The most distinctive residue of this site was a glutamate on a helix, a negative charge set among valine, phenylalanine and isoleucine side chains. An antibody covering the greasy surface also had to answer that charge. The target was a DUF86 domain-containing protein from the Bacteroidota/Chlorobiota group, and the binder was an antibody Fv. The structures and the outcomes alike were computed by a structure prediction model; no assay measured any of them.

Target: MSKRSDKLLLEDILEAIESILEYTNDITVEEFFTNKKTKDAVVRNFEIIGEAANKLSRELKENNRQVDWQGIIGFRNVIVHDYFGVDYEVVWNIKNNHLPKLKEEIGRLINKY

Starting design, heavy and light chains: VH: QVQLQESGPGLVAPSQSLSITCTVSGFPLKNYYFNWVRQPPGKGLEWLGMISTSGNTAYNSALKSRLSISKDNSKSQVFLKMNSLHTDDTARYYCARTYALALGYWGQGTTVTVSS VL: DIVLTQSPASLSASVGETVTITCRASGNINGYLAWYQQKQGKSPQLLVYYASFLMDGVPSRFSGSGSGTQYSLKINSLQPDDFGSYYCQHTYSFPYTFGGGTKLEIK

Predicted structure:
Amino acid sequence: MSKRSDKLLLEDILEAIESILEYTNDITVEEFFTNKKTKDAVVRNFEIIGEAANKLSRELKENNRQVDWQGIIGFRNVIVHDYFGVDYEVVWNIKNNHLPKLKEEIGRLINKY
Amino acid sequence: QVQLQESGPGLVAPSQSLSITCTVSGFPLKNYYFNWVRQPPGKGLEWLGMISTSGNTAYNSALKSRLSISKDNSKSQVFLKMNSLHTDDTARYYCARTYALALGYWGQGTTVTVSS
Amino acid sequence: DIVLTQSPASLSASVGETVTITCRASGNINGYLAWYQQKQGKSPQLLVYYASFLMDGVPSRFSGSGSGTQYSLKINSLQPDDFGSYYCQHTYSFPYTFGGGTKLEIK
Repeated sequence: MSKRSDKLLLEDILEAIESILEYTNDITVEEFFTNKKTKDAVVRNFEIIGEAANKLSRELKENNRQVDWQGIIGFRNVIVHDYFGVDYEVVWNIKNNHLPKLKEEIGRLINKY
Repeated sequence: QVQLQESGPGLVAPSQSLSITCTVSGFPLKNYYFNWVRQPPGKGLEWLGMISTSGNTAYNSALKSRLSISKDNSKSQVFLKMNSLHTDDTARYYCARTYALALGYWGQGTTVTVSS
Repeated sequence: DIVLTQSPASLSASVGETVTITCRASGNINGYLAWYQQKQGKSPQLLVYYASFLMDGVPSRFSGSGSGTQYSLKINSLQPDDFGSYYCQHTYSFPYTFGGGTKLEIK
């Protein structure tokens, strides 16, 4: 198959964001730290966000520099480390501090393209 | 609440050994990596080493032969030992807990003076 | 060992100015760079991790950027509370190392 369109990639990003927010809804950070299935699912969705953002056209990313594309593409590198494993505190803080705004921005871009 | 507190000897004679304890609270020590950093008076930061969740260690290359880092998960303590002290080892010594591989949470530090 | 060269070593600036501090690595550190602020007599505080992520509570007038071997910390609209020393550090491989520091003095 040929290259996936920017709109479909943006929809993949939005779906992954929504999954993270759903999986962490109504739980405490302590509950998150003790639930291996939820932790694995959340980390996987951060990887999907990064992979899809990396595949977005250069033109889309250059036209929308208000989004930290390099940070988004690097989400996995921020939270998963070869010697240290997964830093779940960072996962939780990125979910709280970055994902709601990113969701809003991705939604706006989906409507534009 | 994440807290780290270093406790050390204050004054130590040259050629002796330095032992510093970092006592942590507000989180389970066993789940995190810890680093030791020192800062000589008026100078910059120098990374000394780290200890992983499983107890594996890595050290500053120039100091490796004199350093030992260990921990006791049940006491919530991380330990730094440095042998064969000389006056250049005078510094403020910090322990720090990782955040995204960086040093996200620092103790207040403890000053160690190496002097006759 | 990867050596971090930080510049400038010292800098005087006025409140309201924008300043940039740079950190050059002797080898590729692949974005694994942190920035710390240390005020006189205090412990260092993490500002930026993985080159561009702000730690919680750090004002948005701070920003980090860079890749490969070249990294920078930018402080827009400098405030009196920003003076002190700034250090970069890599966490790409052991041993970790710090830059030599930048002392930021307010004119």

Residues are numbered sequentially along each chain. H: and L: mark the binder's heavy and light chains; residues without a prefix belong to the target.

The glutamate was Glu89. In the starting model it formed a salt bridge with H:Arg97 and a hydrogen bond with H:Tyr105, while H:Tyr99 lay against it and Val90 and hydrogen-bonded to Asn93. The light chain covered the neighboring surface, with L:Tyr50 on Gly74, Asn77 and Val78, and L:Phe53 on Gly71, Phe75, Val78 and Ile94. Each variant below was built on the running best, the best design so far, and replaced it only if predicted to bind better.

The first variant joined H:Y32R + H:A100L + L:Y96K. H:Tyr32, in CDR-H1, only grazed Glu89. H:Ala100, in CDR-H3, made a backbone hydrogen bond to Asp87 and lay against Val90. L:Tyr96, in CDR-L3, had no lasting contact with the target. Introduce these three swaps and what you got was a large predicted decline in binding. The model found no reliable placement, so there were no new contacts to read. Leucine's extra bulk at H:100 may have contributed, but the swaps were not separated.

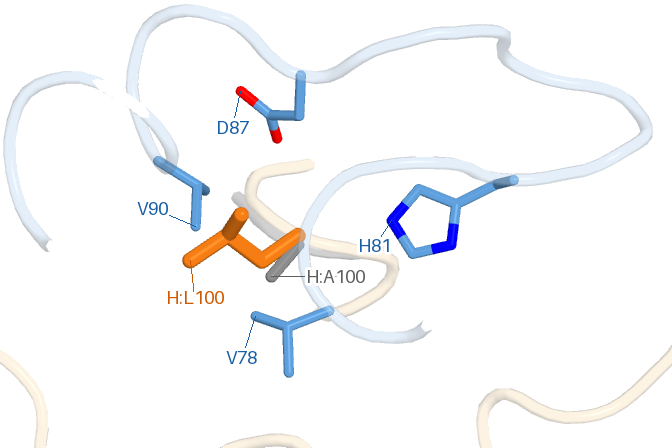
Close-up of H:A100L laid onto the earlier design's pose, with the old side chain gray, the new one orange, and target residues Val78, His81, Asp87 and Val90 blue. Throughout, dashed lines are the polar contacts of just the one model drawn; some don't hold up in repeat predictions, and the text doesn't count them.

The next variant was a single swap in CDR-L1, L:G31L, at a glycine that had no steady contact with the target. Against the target, the L:G31L form was predicted to perform better than the running best. L:Leu31 now rested against Gln70, probably because it offered a nonpolar side chain where glycine had none. The swap was carried forward.

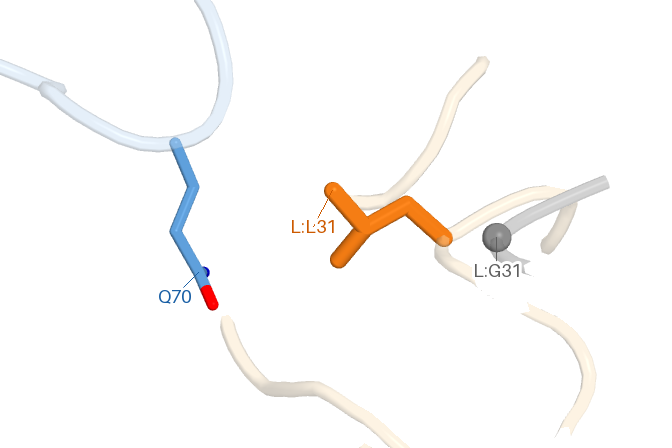
Close-up of L:G31L, with target residue Gln70 drawn.

H:T98Y + L:Y49H + L:F94Y came next. H:Thr98, in CDR-H3, lay against Phe84; L:Tyr49, a framework residue, against Val78; and L:Phe94, in CDR-L3, against Tyr83. What the trio did to binding, by prediction, was weaken it greatly. No dependable pose emerged. Histidine is smaller and more polar than tyrosine, which may have suited Val78 poorly, though any of the three could have done the damage.

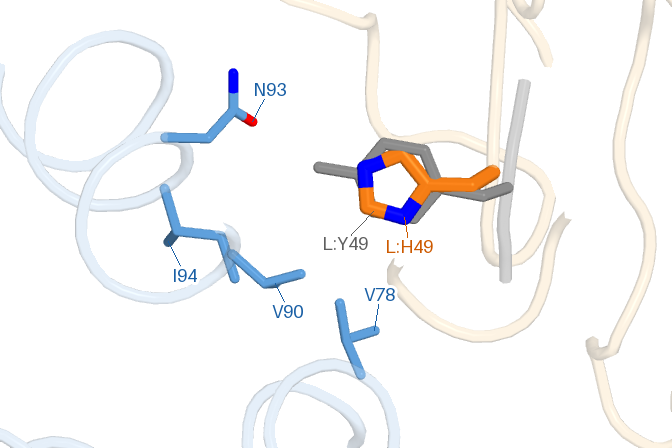
Close-up of L:Y49H, with target residues Val78, Val90, Asn93 and Ile94 drawn.

H:T98K + H:Y99T + L:L31N returned to two positions already seen and added H:Tyr99, the CDR-H3 residue touching Glu89, Val90 and Asn93. H:Thr98 still lay on Phe84 and L:Leu31 on Gln70. With these swaps installed, the binder was predicted to prove an inferior one. H:Lys98 gained a salt bridge with Asp87, and H:Leu101 reached Val78. But H:Thr99 only brushed Glu89, L:Asn31 only brushed Asp68, and the whole pose shifted. The salt bridge from H:Arg97 to Glu89 was lost, as were both contacts of H:Ala100. The new charge pair probably did not repay those losses.

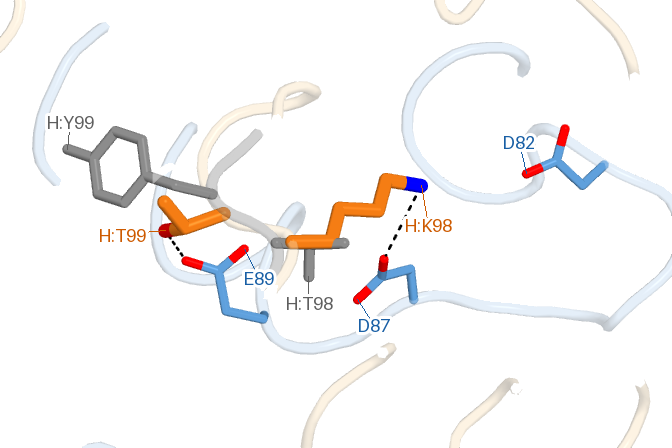
Close-up of H:Y99T and H:T98K, with the old binder laid onto the new pose and target residues Asp82, Asp87 and Glu89 drawn.

H:A100S tested one small change at the CDR-H3 alanine, which bonded through its backbone to Asp87 and touched Val90. H:A100S, when placed in the running best, was predicted to leave binding about where it was. Both old contacts remained, and the serine side chain added a hydrogen bond to the backbone of Val78. That bond may have been offset by the cost of taking a polar group out of water. The swap was not kept.

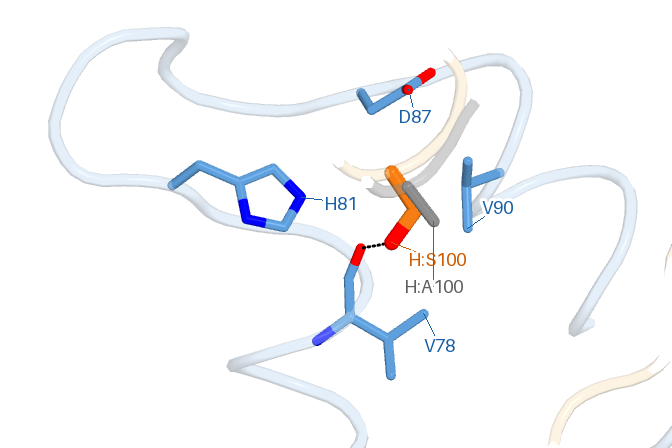
Close-up of H:A100S, with target residues Val78, His81, Asp87 and Val90 drawn.

H:Y105H + L:Y32L + L:F53L followed. H:Tyr105, in CDR-H3, hydrogen-bonded to Glu89 and lay against it. L:Tyr32, in CDR-L1, grazed Asn77. L:Phe53, in CDR-L2, covered Gly71, Phe75, Val78, Ile94 and His98. The variant was predicted to show weaker binding than the running best. H:His105 kept the hydrogen bond but not the packing, L:Leu32 touched nothing steadily, and L:Leu53 held only Val78. The smaller, non-aromatic leucine at L:53 probably covered too little, though the blame could not be divided.

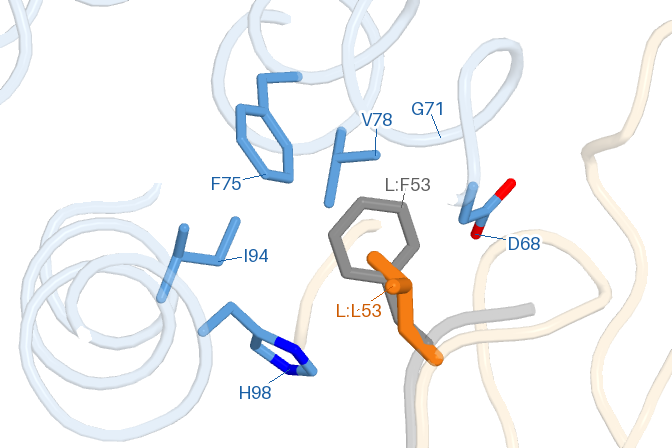
Close-up of L:F53L, with target residues Asp68, Gly71, Phe75, Val78, Ile94 and His98 drawn.

The same three positions were changed again, as H:Y105L + L:Y32R + L:F53W, starting from the same tyrosine and phenylalanine contacts. Introduce them and what you got was a steep predicted decline in binding. H:Leu105 lost Glu89 altogether, L:Arg32 still only skimmed Asn77, and L:Trp53 kept just Gly71 and Phe75. H:Met50 gained Phe84, and H:Tyr33 moved its hydrogen bond from the backbone of Tyr83 to that of Phe84. H:Ala100 lost Val90, and L:Tyr50 lost Gly74. One likely cost was that leucine's side chain cannot hydrogen-bond to Glu89.

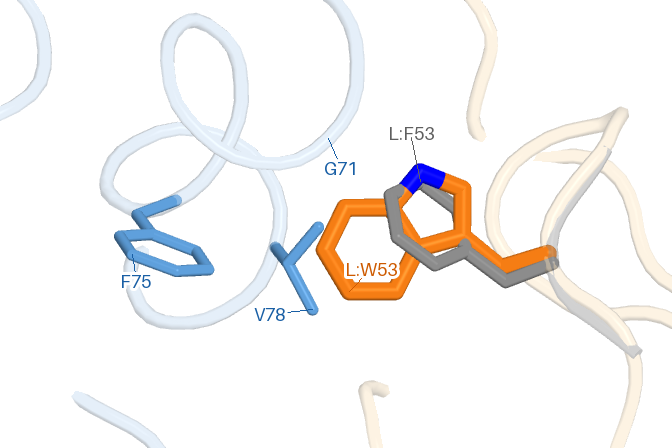
Close-up of L:F53W, with the old binder laid onto the new pose and target residues Gly71, Phe75 and Val78 drawn.

Three neighbors in CDR-H3 then changed together: H:Y99V + H:A100H + H:L101Y. H:Tyr99 and H:Ala100 held the contacts described above, and H:Leu101 lay against His81 and Phe84. Against the target, this form was predicted to perform far worse than the running best. The model could not settle the complex. Valine cannot replace tyrosine's hydrogen bond to Asn93, which may be part of the reason, but the bulkier side chains beside it were changed as well.

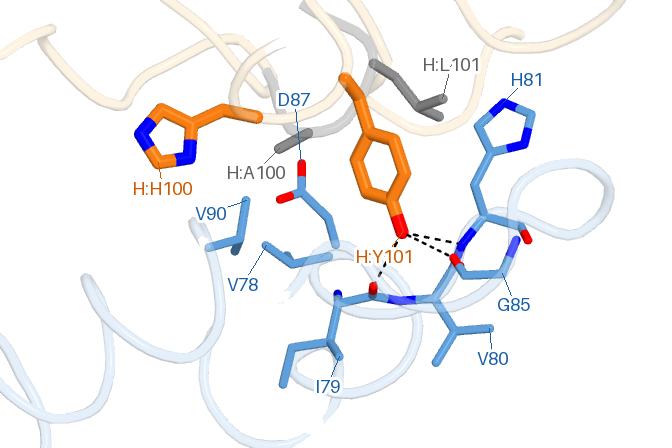
Close-up of H:L101Y and H:A100H, with target residues Val78, Ile79, Val80, His81, Gly85, Asp87 and Val90 drawn.

H:A100W was tried alone, at the same alanine contacting Asp87 and Val90. What H:A100W did to binding, by prediction, was weaken it severely. No trustworthy pose was returned. With nothing else changed, the loss belonged to this swap, and the likeliest reason was size: tryptophan is far larger than alanine.

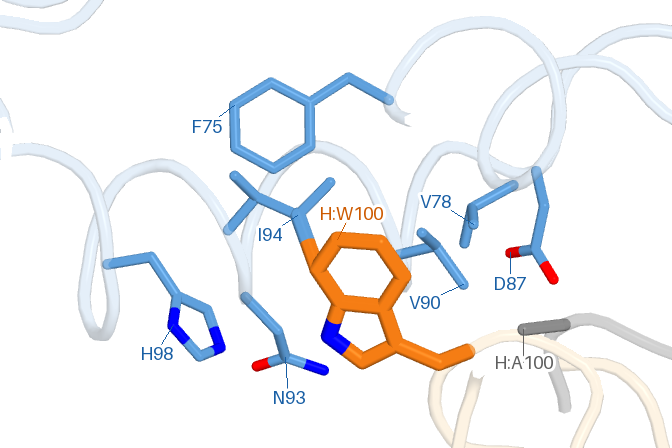
Close-up of H:A100W, with target residues Phe75, Val78, Asp87, Val90, Asn93, Ile94 and His98 drawn.

L:Y50L was also a lone swap, in CDR-L2. L:Tyr50 lay across Gly74, Asn77 and Val78 and hydrogen-bonded to Asn77. With L:Y50L installed, the binder was predicted to prove far inferior. L:Leu50 kept only Val78. L:Tyr32 moved against His81, but L:Tyr49 lost Val78 and L:Phe53 lost His98. Leucine offers neither an aromatic ring nor a hydroxyl, which probably explains the lost hold on Asn77.

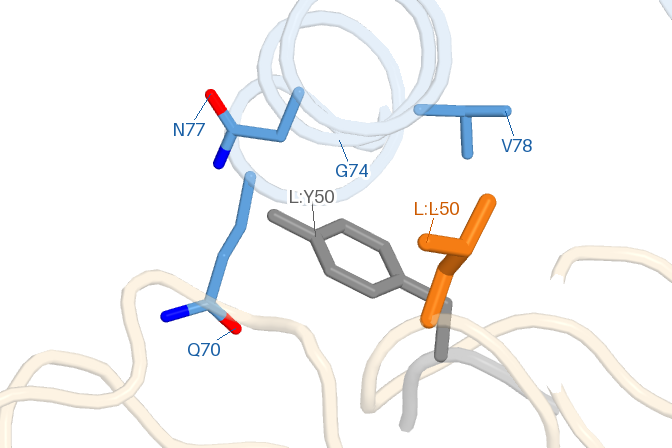
Close-up of L:Y50L, with target residues Gln70, Gly74, Asn77 and Val78 drawn.

H:T98G + H:A100S + L:F94E combined a repeated swap with two new ones. H:Thr98 lay on Phe84, H:Ala100 met Asp87 and Val90, and L:Phe94 lay on Tyr83. These swaps, when placed in the running best, were predicted to shift binding favorably. H:Ser100 again bonded to the backbone of Val78 while keeping its earlier contacts. H:Gly98 only skimmed Asp87, and L:Glu94 had no steady partner. H:Asn31 and H:Tyr32 came against Phe33, and H:Tyr32 also met Glu89, while H:Tyr33 lost its bond to the backbone of Tyr83. Since H:A100S alone had changed little, the gain probably needed at least one of its companions. All three were carried forward.

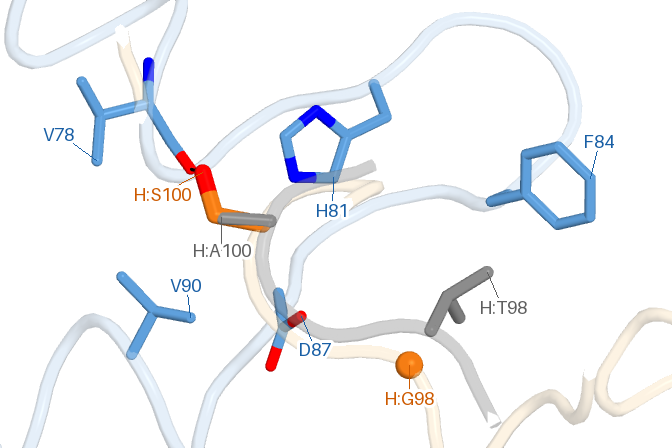
Close-up of H:A100S and H:T98G, with target residues Val78, His81, Phe84, Asp87 and Val90 drawn.

H:G98R + H:Y99N + H:L101T changed CDR-H3 again. H:Gly98 skimmed Asp87, H:Tyr99 held Glu89, Val90 and Asn93, and H:Leu101 lay on His81 and Phe84. By prediction, the variant showed weaker binding than the running best. H:Arg98 found no steady partner, H:Asn99 kept only a hydrogen bond to Glu89, and H:Thr101 merely brushed Asn77. H:Asn31 and H:Tyr32 let go of Phe33, and H:Tyr32 of Glu89. L:Tyr49 gained Val90 and a bond to Asn93, which probably did not make up for the lost nonpolar and aromatic cover.

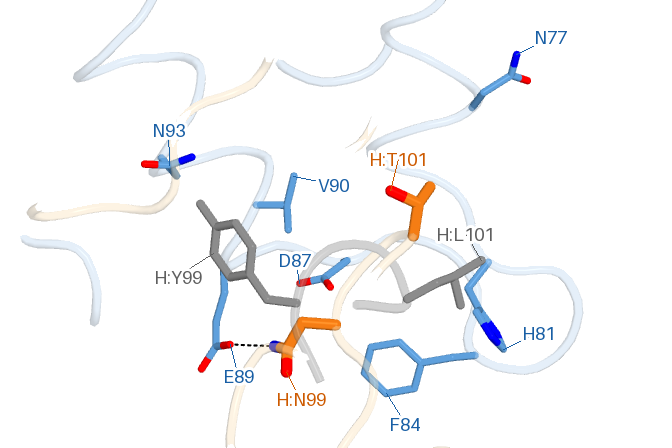
Close-up of H:Y99N and H:L101T, with target residues Asn77, His81, Phe84, Asp87, Glu89, Val90 and Asn93 drawn.

H:S54D + L:S52N + L:D56N moved to the second CDR of each chain. H:Ser54 touched nothing steadily, L:Ser52 hydrogen-bonded to Asp68, and L:Asp56 to Asn97. Introduce them and what you got was a predicted improvement in binding. L:Asn52 kept Asp68, H:Asp54 still had no partner, and L:Asn56 only brushed Asn97. H:Asn31 also left Phe33, and H:Tyr32 left Glu89. The contacts do not explain the gain. All three swaps were carried forward.

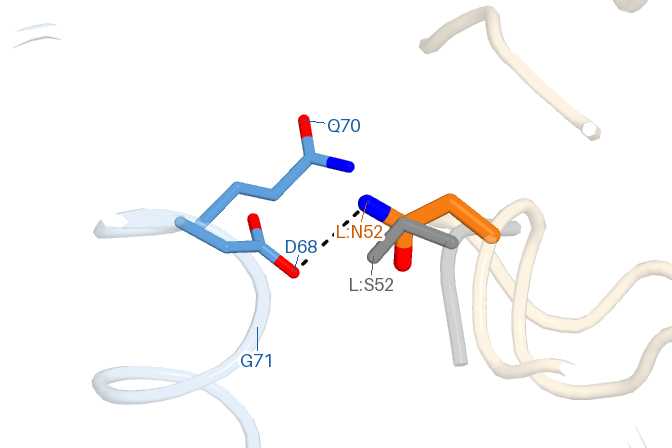
Close-up of L:S52N, with target residues Asp68, Gln70 and Gly71 drawn.

H:T53Y + H:Y99T + L:N56H came next. H:Thr53, in CDR-H2, skimmed Phe84, and L:Asn56, in CDR-L2, skimmed Asn97, while H:Tyr99 held its usual trio. Against the target, this form was predicted to perform far worse than the running best. No credible pose was found. Threonine lacks the aromatic ring that lay on Glu89 and Val90, a plausible but unisolated cause.

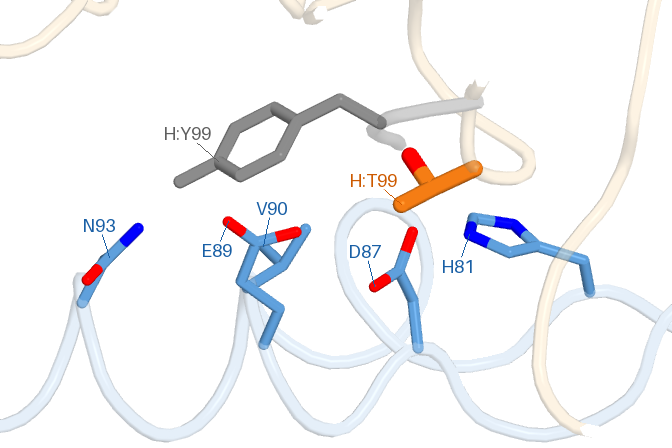
Close-up of H:Y99T laid onto the earlier design's pose, with target residues His81, Asp87, Glu89, Val90 and Asn93 drawn.

H:Y32W + H:R97Y + L:Y49P altered a CDR-H1 residue grazing Phe33 and Glu89, the CDR-H3 arginine in its salt bridge with Glu89, and the framework tyrosine on Val78. What the set did to binding, by prediction, was weaken it drastically. The model gave no firm placement. Tyrosine cannot supply arginine's positive charge to Glu89, which probably mattered, though the other swaps may have too.

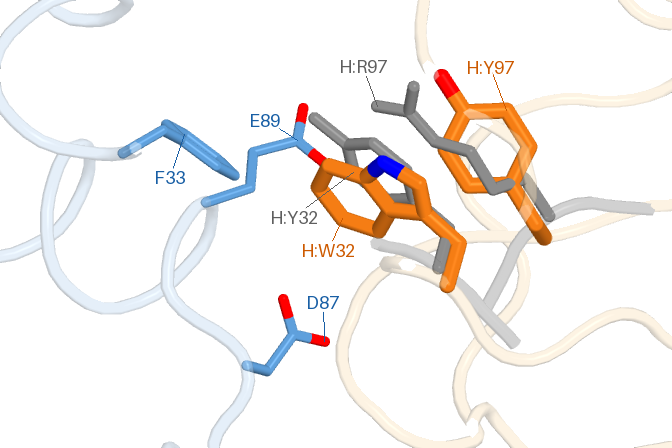
Close-up of H:Y32W and H:R97Y laid onto the earlier design's pose, with target residues Phe33, Asp87 and Glu89 drawn.

H:Y32H + H:M50L + H:Y105H touched three heavy-chain loops. H:Tyr32 grazed Phe33 and Glu89, H:Met50, in CDR-H2, lay on Phe84, and H:Tyr105 both bonded to and lay against Glu89. With these installed, the binder was predicted to prove roughly equivalent. H:His32 lost its light touch, H:Leu50 still covered Phe84, and H:His105 kept its hydrogen bond. Leucine and methionine are both nonpolar, which probably made that exchange easy. The running best was left unchanged.

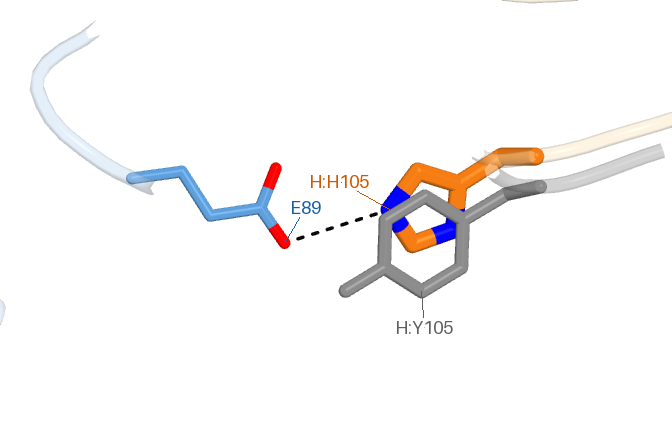
Close-up of H:Y105H, with target residue Glu89 drawn.

H:Y99F + H:S100N + L:Y32R began from H:Tyr99 on Glu89, Val90 and Asn93, H:Ser100 bonded to Asp87 and the backbone of Val78, and L:Tyr32 grazing Asn77. These swaps, when placed in the running best, were predicted to shift binding very unfavorably. Again no pose could be trusted. Phenylalanine lacks the hydroxyl needed to bond to Asn93, and asparagine is larger than serine; either could have hurt.

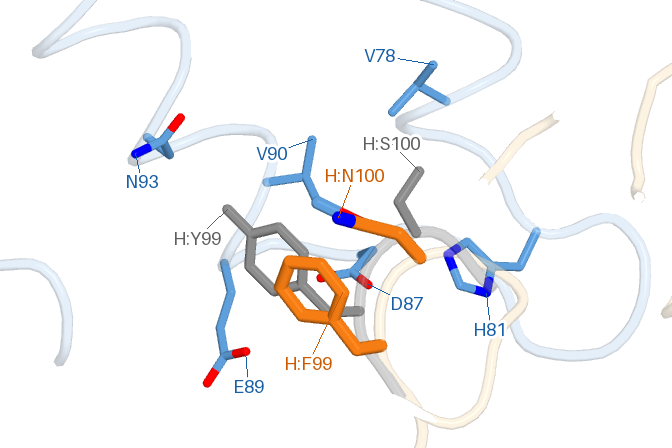
Close-up of H:S100N and H:Y99F, with target residues Val78, His81, Asp87, Glu89, Val90 and Asn93 drawn.

The overall best was therefore the variant that added H:S54D + L:S52N + L:D56N to the earlier L:G31L, H:T98G, H:A100S and L:F94E. It was predicted to bind far better than the starting design, with a confidently modelled interface.

Final design, heavy and light chains: VH: QVQLQESGPGLVAPSQSLSITCTVSGFPLKNYYFNWVRQPPGKGLEWLGMISTDGNTAYNSALKSRLSISKDNSKSQVFLKMNSLHTDDTARYYCARGYSLALGYWGQGTTVTVSS VL: DIVLTQSPASLSASVGETVTITCRASGNINLYLAWYQQKQGKSPQLLVYYANFLMNGVPSRFSGSGSGTQYSLKINSLQPDDFGSYYCQHTYSEPYTFGGGTKLEIK

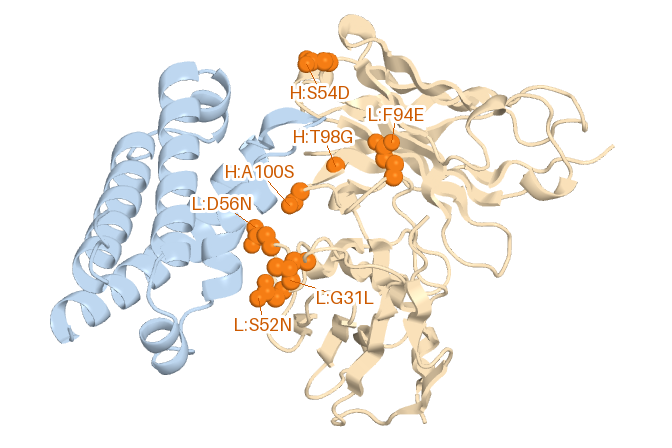
The whole final complex, with the target pale blue, the binder pale orange, and the side chains that differ from the start shown as orange spheres.

What this target wanted, as far as the predictions show, was a charged anchor beside well-fitted aromatic cover. They favor keeping arginine at H:97 for Glu89 and tyrosine at H:99 for Glu89, Val90 and Asn93, although every replacement there came with other swaps. At H:105, tyrosine or histidine could bond to Glu89; leucine could not. H:100 called for a small residue: alanine and serine were predicted nearly equal, tryptophan alone was very costly, and leucine, histidine and asparagine appeared only in combinations predicted to fail. At H:98, glycine sat in a variant predicted to improve binding, while tyrosine, lysine and arginine sat in variants predicted to be worse. Leucine at H:101 and a nonpolar side chain at H:50 suited the surface around His81 and Phe84.

On the light chain, the clearest lessons were tyrosine at L:50, where leucine alone was predicted to be very costly, and leucine rather than glycine at L:31, beside Gln70. Phenylalanine at L:53 covered the nonpolar pocket better than leucine or tryptophan did, and tyrosine at L:49 was best left on Val78, though neither position was tested alone. Serine or asparagine at L:52 could bond to Asp68. The predictions advise against bulk at H:100, against losing the positive charge at H:97, and against trading the central aromatics for small or purely aliphatic side chains.